The target is a glycosyltransferase.

Target sequence: MTRQSLVVMVKEPHPGRVKTRLGRELGMIAAAWWFRHQVARLLRRVEDPRWRLVLAVSPDAEGLASRVWPAHLPRMPQGKGDLGDRMRRIFRSLPPGPVCIVGADIPGIDRPHIARAFAALGGHDAVIGPAPDGGYWLIGLKRTTTVPARLFEGVRWSSAHARADTVASLGRCRVALVDTLSDVDEARDLSPAAAQRPAARFPPAPARPPR

Starting minibinder sequence: MSVFERYNLQDEADMRWLLKHLHKFRRWYTRILDPDNPKYNLSPDGRAYLEDQLADAEESIAIIEEHLQ

Here is the predicted structure of the unmutated complex.
Amino acid sequence: MTRQSLVVMVKEPHPGRVKTRLGRELGMIAAAWWFRHQVARLLRRVEDPRWRLVLAVSPDAEGLASRVWPAHLPRMPQGKGDLGDRMRRIFRSLPPGPVCIVGADIPGIDRPHIARAFAALGGHDAVIGPAPDGGYWLIGLKRTTTVPARLFEGVRWSSAHARADTVASLGRCRVALVDTLSDVDEARDLSPAAAQRPAARFPPAPARPPR
Amino acid sequence: MSVFERYNLQDEADMRWLLKHLHKFRRWYTRILDPDNPKYNLSPDGRAYLEDQLADAEESIAIIEEHLQ
Repeated sequence: MTRQSLVVMVKEPHPGRVKTRLGRELGMIAAAWWFRHQVARLLRRVEDPRWRLVLAVSPDAEGLASRVWPAHLPRMPQGKGDLGDRMRRIFRSLPPGPVCIVGADIPGIDRPHIARAFAALGGHDAVIGPAPDGGYWLIGLKRTTTVPARLFEGVRWSSAHARADTVASLGRCRVALVDTLSDVDEARDLSPAAAQRPAARFPPAPARPPR
Repeated sequence: MSVFERYNLQDEADMRWLLKHLHKFRRWYTRILDPDNPKYNLSPDGRAYLEDQLADAEESIAIIEEHLQ
């Protein structure tokens, strides 16, 4: 029986590199711990026998060895490249069956949202969970055909155009839109309203460490 | 699930460190959520999310304090 896979993209939570607004107020080590704790809560909230829950980790070697994430969850490396390269790799690497990809910092996500996304792939080639700012919190593929060669080409990440560009890159795929989920970005929401901008819902590519 | 596993802690020194910072999180989230605080522009979804964060901090304090008794 073909099994559905939910992939959560996670980033190794280094002090000073996650939740930095919170860290400046309350301590960078404590903020990194709080981030890690909130991801663990999210993973428990979306774990369900109806799908295989997989962590896509970053950086590759560090994430695969990390003690931060629940040991019982299978892991895969995100690999090199921008967000599009990494998500395309996820879609190409999993066993047969539908795949949905989400980020680790999505407030309000729950099992019914995931179930509806997979249900939409019953009648569509792709599914997107839109965000109000022109981004999205979820993308999924039914994967009954080859992953589109140009998927994610030309996508303007971290912009109001990210969803529309992604839909365009899906070519002839029939795309379903499911639940709209807003995010809360502590940096954005804790800043003056004039500084509001689209939140990053997926981890950025890892910074190359200095030599 | 043990308290150590729930919070990914190795010993009681880590737990006391965490308790100290949980009180800081609780106070900070309480300040942000104050309806009379003009500094923050919270949407209804943003408010609900931060209320969940505060509730988790309060629950975590209670769990850890009970363990350390």

All structures and binding outcomes here were computed, and none was measured.

The first step made the binder edits N8H and F25L, and ranked far worse than the reference (the best design so far, initially the starting one). The binder's loop residue Asn8 had rested against target Arg36, while its Phe25, in helix 2, had sat among target Leu22, Leu26, Ala30 and Trp34. Leucine may fill that hydrophobic patch poorly, but the variant had no reliable pose, and the edits were not tested apart.

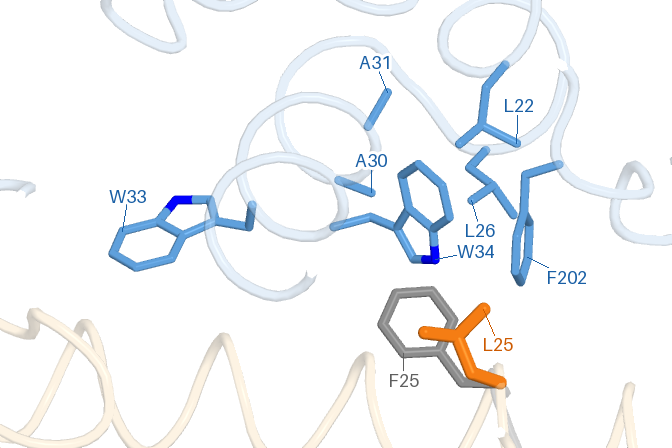
F25L is shown near target Leu22, Leu26, Ala30 and Trp34, with the old side chain gray, the new one orange and target residues blue. Here and below, any dashes link polar atoms that lie close in one sampled model; the text counts only contacts that most of the models share.

With H21L and D52L, predicted binding was far weaker. Binder His21, in helix 2, had touched target Ala30, and binder Asp52, in helix 3, had formed a salt bridge with target Arg41. Leucine cannot pair with a charge, a plausible cost, although the new contacts were too uncertain to read.

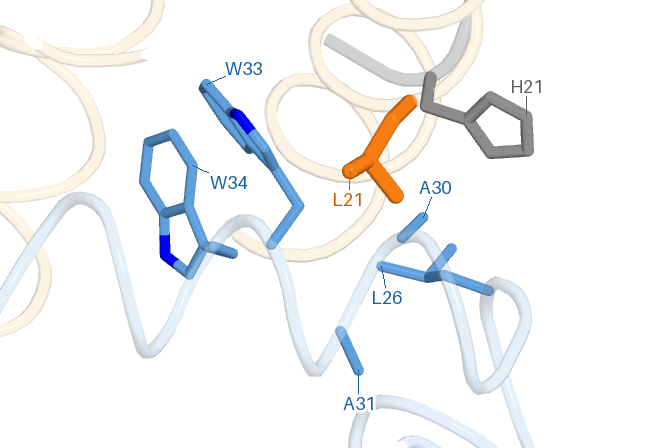
H21L is shown beside target Ala30, Trp33 and Trp34.

The next step, W17M with Y40V, ranked far worse. The binder's Trp17, in helix 2, had covered target Ile29, Ala30 and Trp33, and its loop residue Tyr40 had leaned on target Leu190. Two aromatic surfaces went at once, and without a dependable complex neither loss could be singled out.

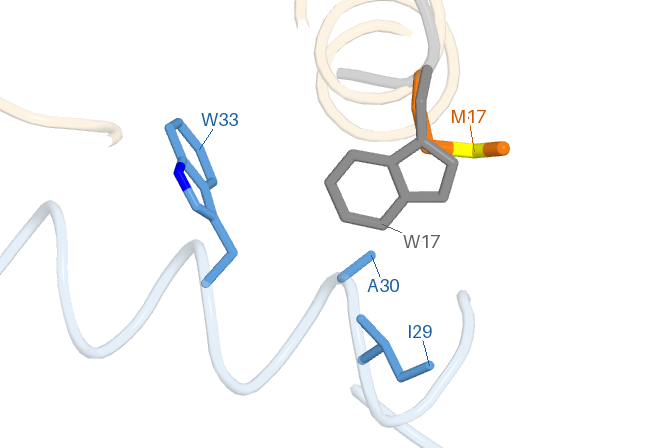
W17M is shown with target Ile29, Ala30 and Trp33.

F25W and Q53T made the modelled interaction much weaker. Binder Gln53, in helix 3, had hydrogen-bonded to target Trp34 and Gln38. Threonine may be too short to reach them, and tryptophan may crowd the patch that held binder Phe25. The variant's placement was uncertain, so both explanations are conjecture.

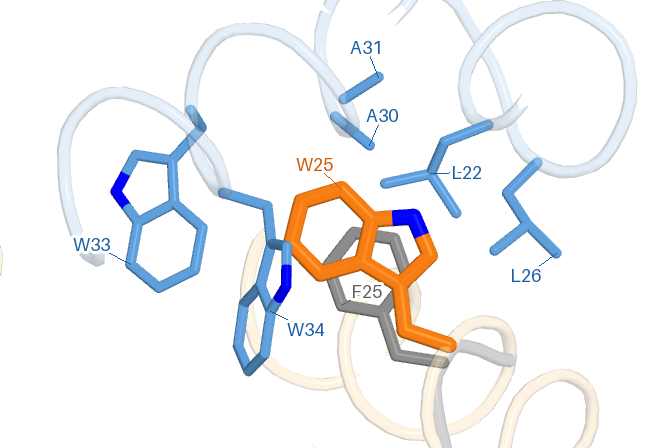
F25W is shown among target Leu22, Leu26, Ala30 and Trp34.

A variant carrying M1G, L22D, R31Q and I32M ranked far worse. The binder's terminal Met1 had lain against target Arg44. In helix 2, binder Leu22 and Ile32 had met target Trp34 and Leu190 respectively, while binder Arg31 only grazed target Glu25. An aspartate beside the tryptophan ring could be costly to bury, though no trustworthy pose emerged to show it.

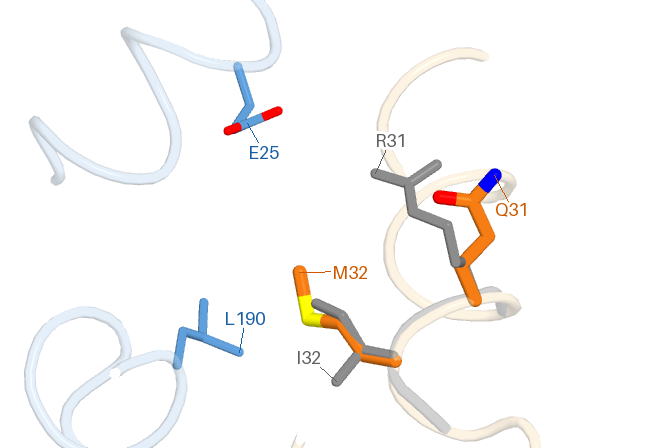
I32M and R31Q are shown with target Leu190 and Glu25.

After K24S and D52Q, predicted binding was much weaker, and the starting design remained the reference. Binder Lys24, in helix 2, had only brushed target Leu26, whereas binder Asp52 had paired with target Arg41. The new contacts were unresolved, but this second poor result without Asp52 suggests that its charge matters.

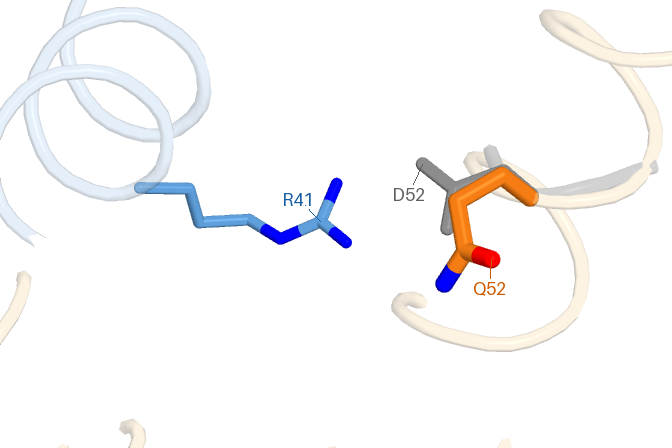
D52Q is shown opposite target Arg41.

W17T and L18M, both in helix 2, ranked better and were carried forward in a new reference. Binder Trp17 had spanned target Ile29, Ala30 and Trp33, but threonine touched only Trp33. Binder Met18 kept leucine's contact with that same ring.

The binder also shifted. Its Met1 gained target Leu43, Glu47 and Pro70, while its Tyr7, Asn8 and Leu22 lost their packing against target Trp33, Arg36 and Trp34 respectively. A smaller side chain beside a flexible one may have let the helix settle more comfortably, though the gain belongs to the pair.

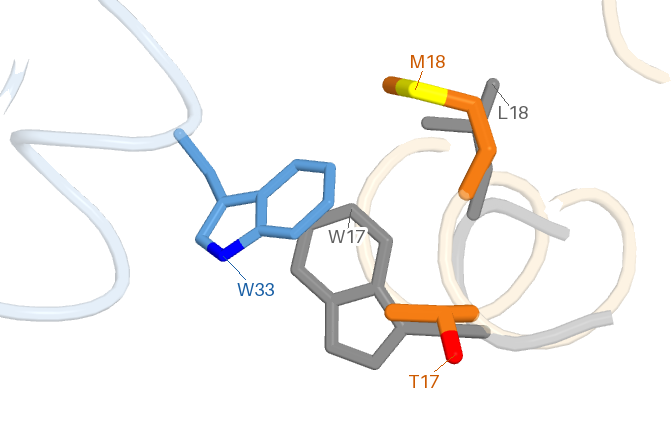
W17T and L18M are shown against target Trp33.

The step combining R6E, N41Y, S43N and E59H ranked worse. In helix 1, binder Arg6 had sat close to the like charge of target Arg44, and glutamate turned this into a salt bridge. In helix 3, however, binder His59 lost the bridge that Glu59 had made to the same arginine. The loop edits added little: binder Tyr41 skimmed target Ala195, and binder Asn43 found no lasting partner. The new bridge perhaps failed to repay the old one and some packing lost elsewhere.

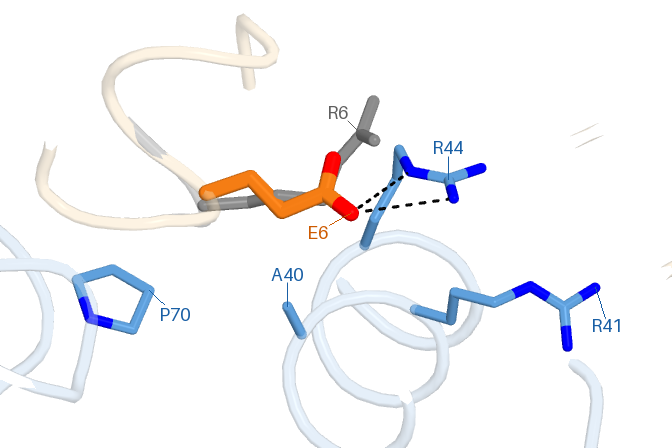
R6E is shown near target Ala40 and Arg44.

Predicted binding became far weaker with Y7M, D45E, L50E and D56E. Binder Tyr7, in helix 1, had hydrogen-bonded to target His37. In helix 3, binder Asp45 had no steady partner, binder Leu50 had touched target Leu190, and binder Asp56 had bridged target Arg41 and Arg44. The variant could not be placed reliably. Possible costs include the lost hydrogen bond, a charge at a hydrophobic contact and an acid too long for its site.

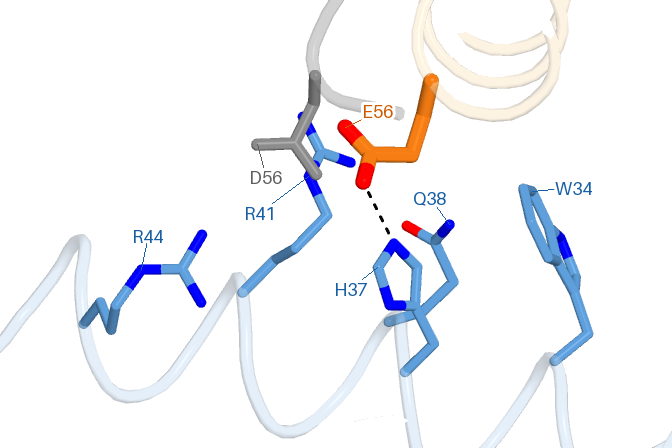
D56E is shown with target His37, Arg41 and Arg44.

R6E, L22H, Y40I and Q53N together weakened the modelled interaction. Binder Glu6 again paired with target Arg44, and binder Glu59 lost its bridge despite being unedited, so the two acids may compete. Binder Tyr40 had lain along target Leu190, Ser191 and Pro192, a stretch that isoleucine scarcely reached. Binder Asn53 kept the hydrogen bond to target Gln38 but lost one to target Arg41. Binder position 22 remained at the fringe of target His37.

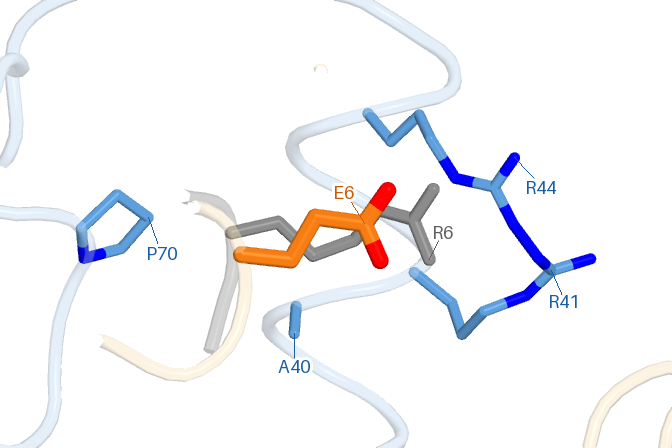
R6E is shown with target Ala40, Arg41 and Arg44.

The pair L50V and D56Q ranked far worse. Valine shortened the side chain that had reached target Leu190, and glutamine removed the charge that had paired with target Arg41 and Arg44. No credible pose resulted, but both replacements of binder Asp56 so far fit a preference for a short acid.

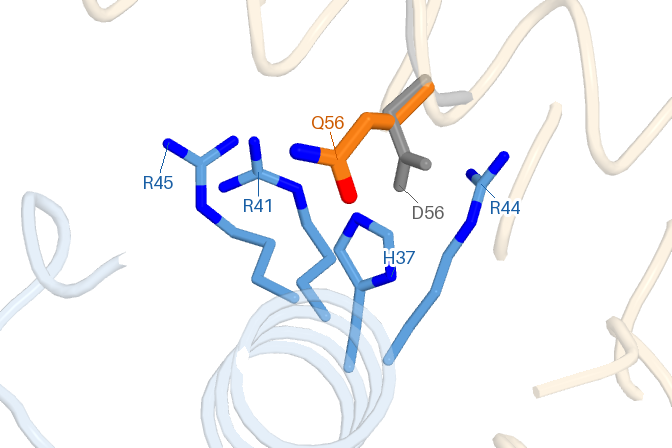
D56Q is shown near target His37, Arg41 and Arg44.

With W28V and D45K, predicted binding was far stronger, and this variant became the reference. Binder Trp28, in helix 2, had contacted target Leu22, Leu26, Trp34 and Leu190, whereas valine sat against just Glu25 and Leu26. Binder Asp45 had lacked a partner, but lysine formed a salt bridge with target Asp189, despite the nearby positive charge of target Arg188.

The pose moved again. Binder Arg6 and Asn8 gained backbone hydrogen bonds to target Arg44 and Arg36 respectively, and binder Met1 gave up the packing it had acquired earlier. Relief of crowding, the new charge pair or both could explain the gain.

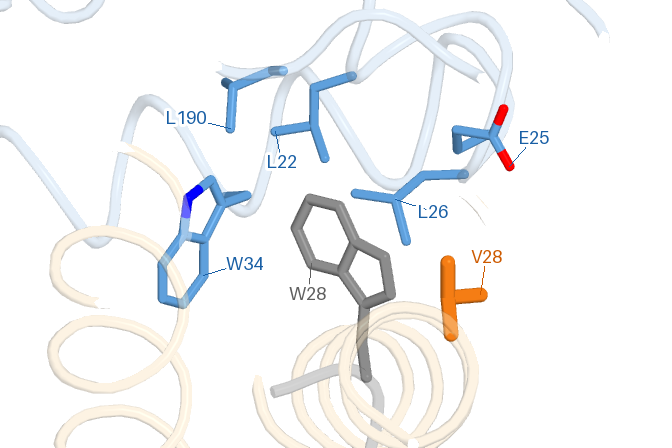
W28V is shown with target Leu22, Glu25, Leu26, Trp34 and Leu190.

K24Y, S43N, D56Y and S60T ranked far worse. In the reference, binder Lys24 hydrogen-bonded to the backbone of target Leu26, and binder Ser43 to target Asp189. Binder Asp56 engaged target His37 and Arg41, while binder Ser60, further along helix 3, hardly met that histidine. Bulky tyrosines may have disrupted these polar contacts, though the variant's arrangement was too doubtful to tell.

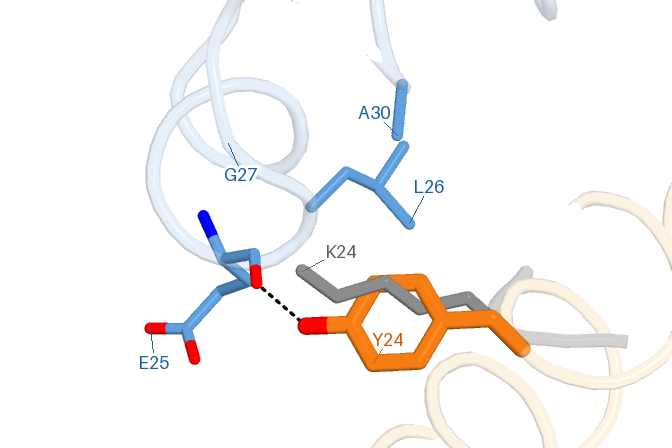
K24Y is shown beside target Glu25, Leu26 and Gly27.

The modelled interaction got much weaker with I32R and Y40M. Binder Ile32 had made only glancing contact with target Glu25, but binder Tyr40 had hydrogen-bonded to it while covering target Leu190 through Pro192. Methionine offers neither the hydroxyl nor the ring. Arginine might have paired with the glutamate, but there was no convincing pose to support that.

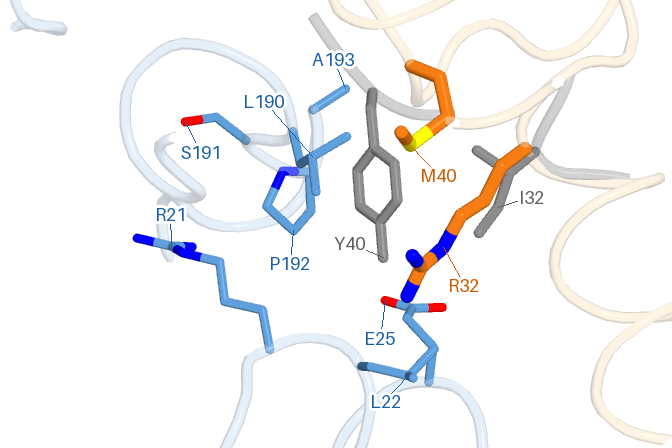
Y40M and I32R are shown with target Glu25, Leu190, Ser191 and Pro192.

Next came L22I and R31V, which ranked worse. Binder Leu22 had touched target Trp34 and His37, and isoleucine kept only the tryptophan. Binder Val31 lost arginine's faint contact with target Glu25, and a salt bridge between binder Asp14 and target Arg36 also disappeared. Both new side chains branch close to the backbone, which may suit helix 2 less well.

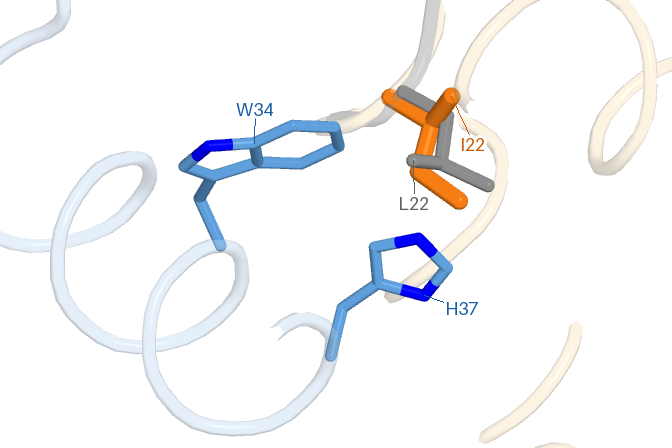
L22I is shown against target Trp34 and His37.

M18H, K45A, Y49F and Q53E strengthened predicted binding, and all four entered the reference. Binder His18 retained methionine's packing against target Trp33 and His37, lost that against target Arg36, and added a hydrogen bond to His37. In helix 3, binder Phe49 kept tyrosine's contacts with target Pro107 and Val184 and extended them to Asp185 and Glu186.

Binder Glu53 preserved the hydrogen bond to target Gln38 and added one to target Trp34, whose ring NH is a good donor for a carboxylate. These gains may have outweighed its approach to the like charge of target Glu186. Binder Ala45 gave up the bridge to target Asp189, so that pair appears dispensable here.

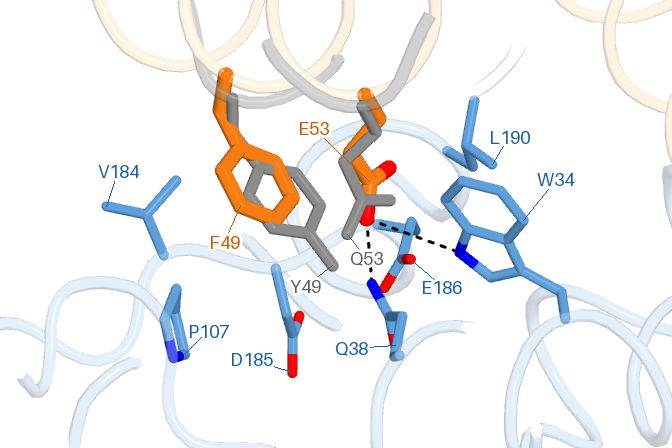
Y49F and Q53E are shown with target Trp34, Gln38, Pro107, Val184 and Glu186.

T17E with F49R ranked far worse, leaving the reference unchanged. Binder Thr17 had rested on target Trp33, which glutamate only grazed. Binder Arg49 kept contact with target Glu186 and formed a salt bridge with target Asp189, but abandoned target Pro107, Val184 and Asp185. The binder shifted and lost the backbone hydrogen bonds of its Arg6 and Asn8. The charge pair apparently could not replace the nonpolar packing.

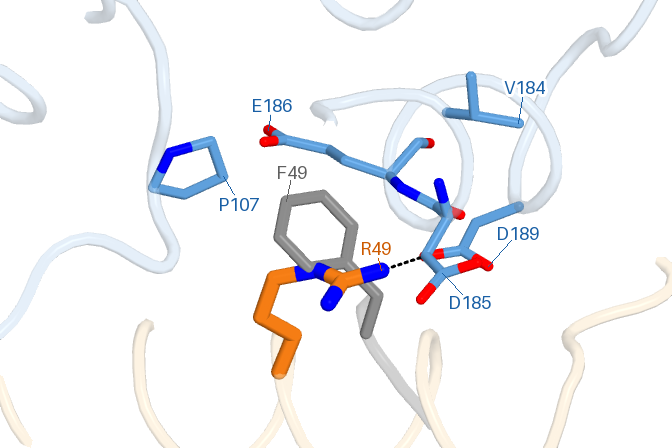
F49R is shown near target Pro107, Val184, Glu186 and Asp189.

The best design overall carried W17T, L18H, W28V, D45A, Y49F and Q53E relative to the start. It ranked far better than the starting design, and its interface was predicted with confidence.

Final sequence: MSVFERYNLQDEADMRTHLKHLHKFRRVYTRILDPDNPKYNLSPAGRAFLEDELADAEESIAIIEEHLQ

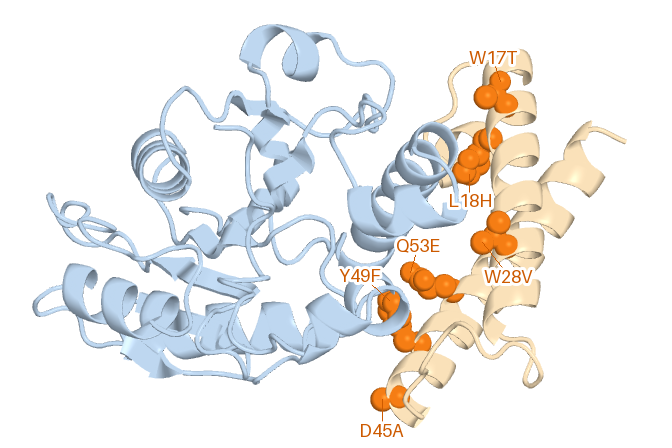
The final complex is shown with the target pale blue, the binder pale orange and side chains that differ from the start as orange spheres.

For this target, the predictions favor a binder whose helix 2 covers the hydrophobic surface around target Leu26, Trp33 and Trp34. Binder Leu22 and Phe25 supplied central packing, flanked by compact Thr17 and Val28, with binder His18 hydrogen-bonding to target His37. Aromatic rings were favored at binder Tyr40, against target Glu25 and Leu190, and at binder Phe49, against target Pro107 and Val184. Along helix 3, the predictions favor acids: binder Asp52 and Asp56 for target Arg41, and binder Glu53 for target Trp34 and Gln38.

The rankings argue against neutralizing those aspartates, lengthening binder Asp56, resizing binder Phe25, removing the rings at binder positions 40 and 49, or putting charges into nonpolar contacts. Because every step combined edits, each of these preferences remains an inference.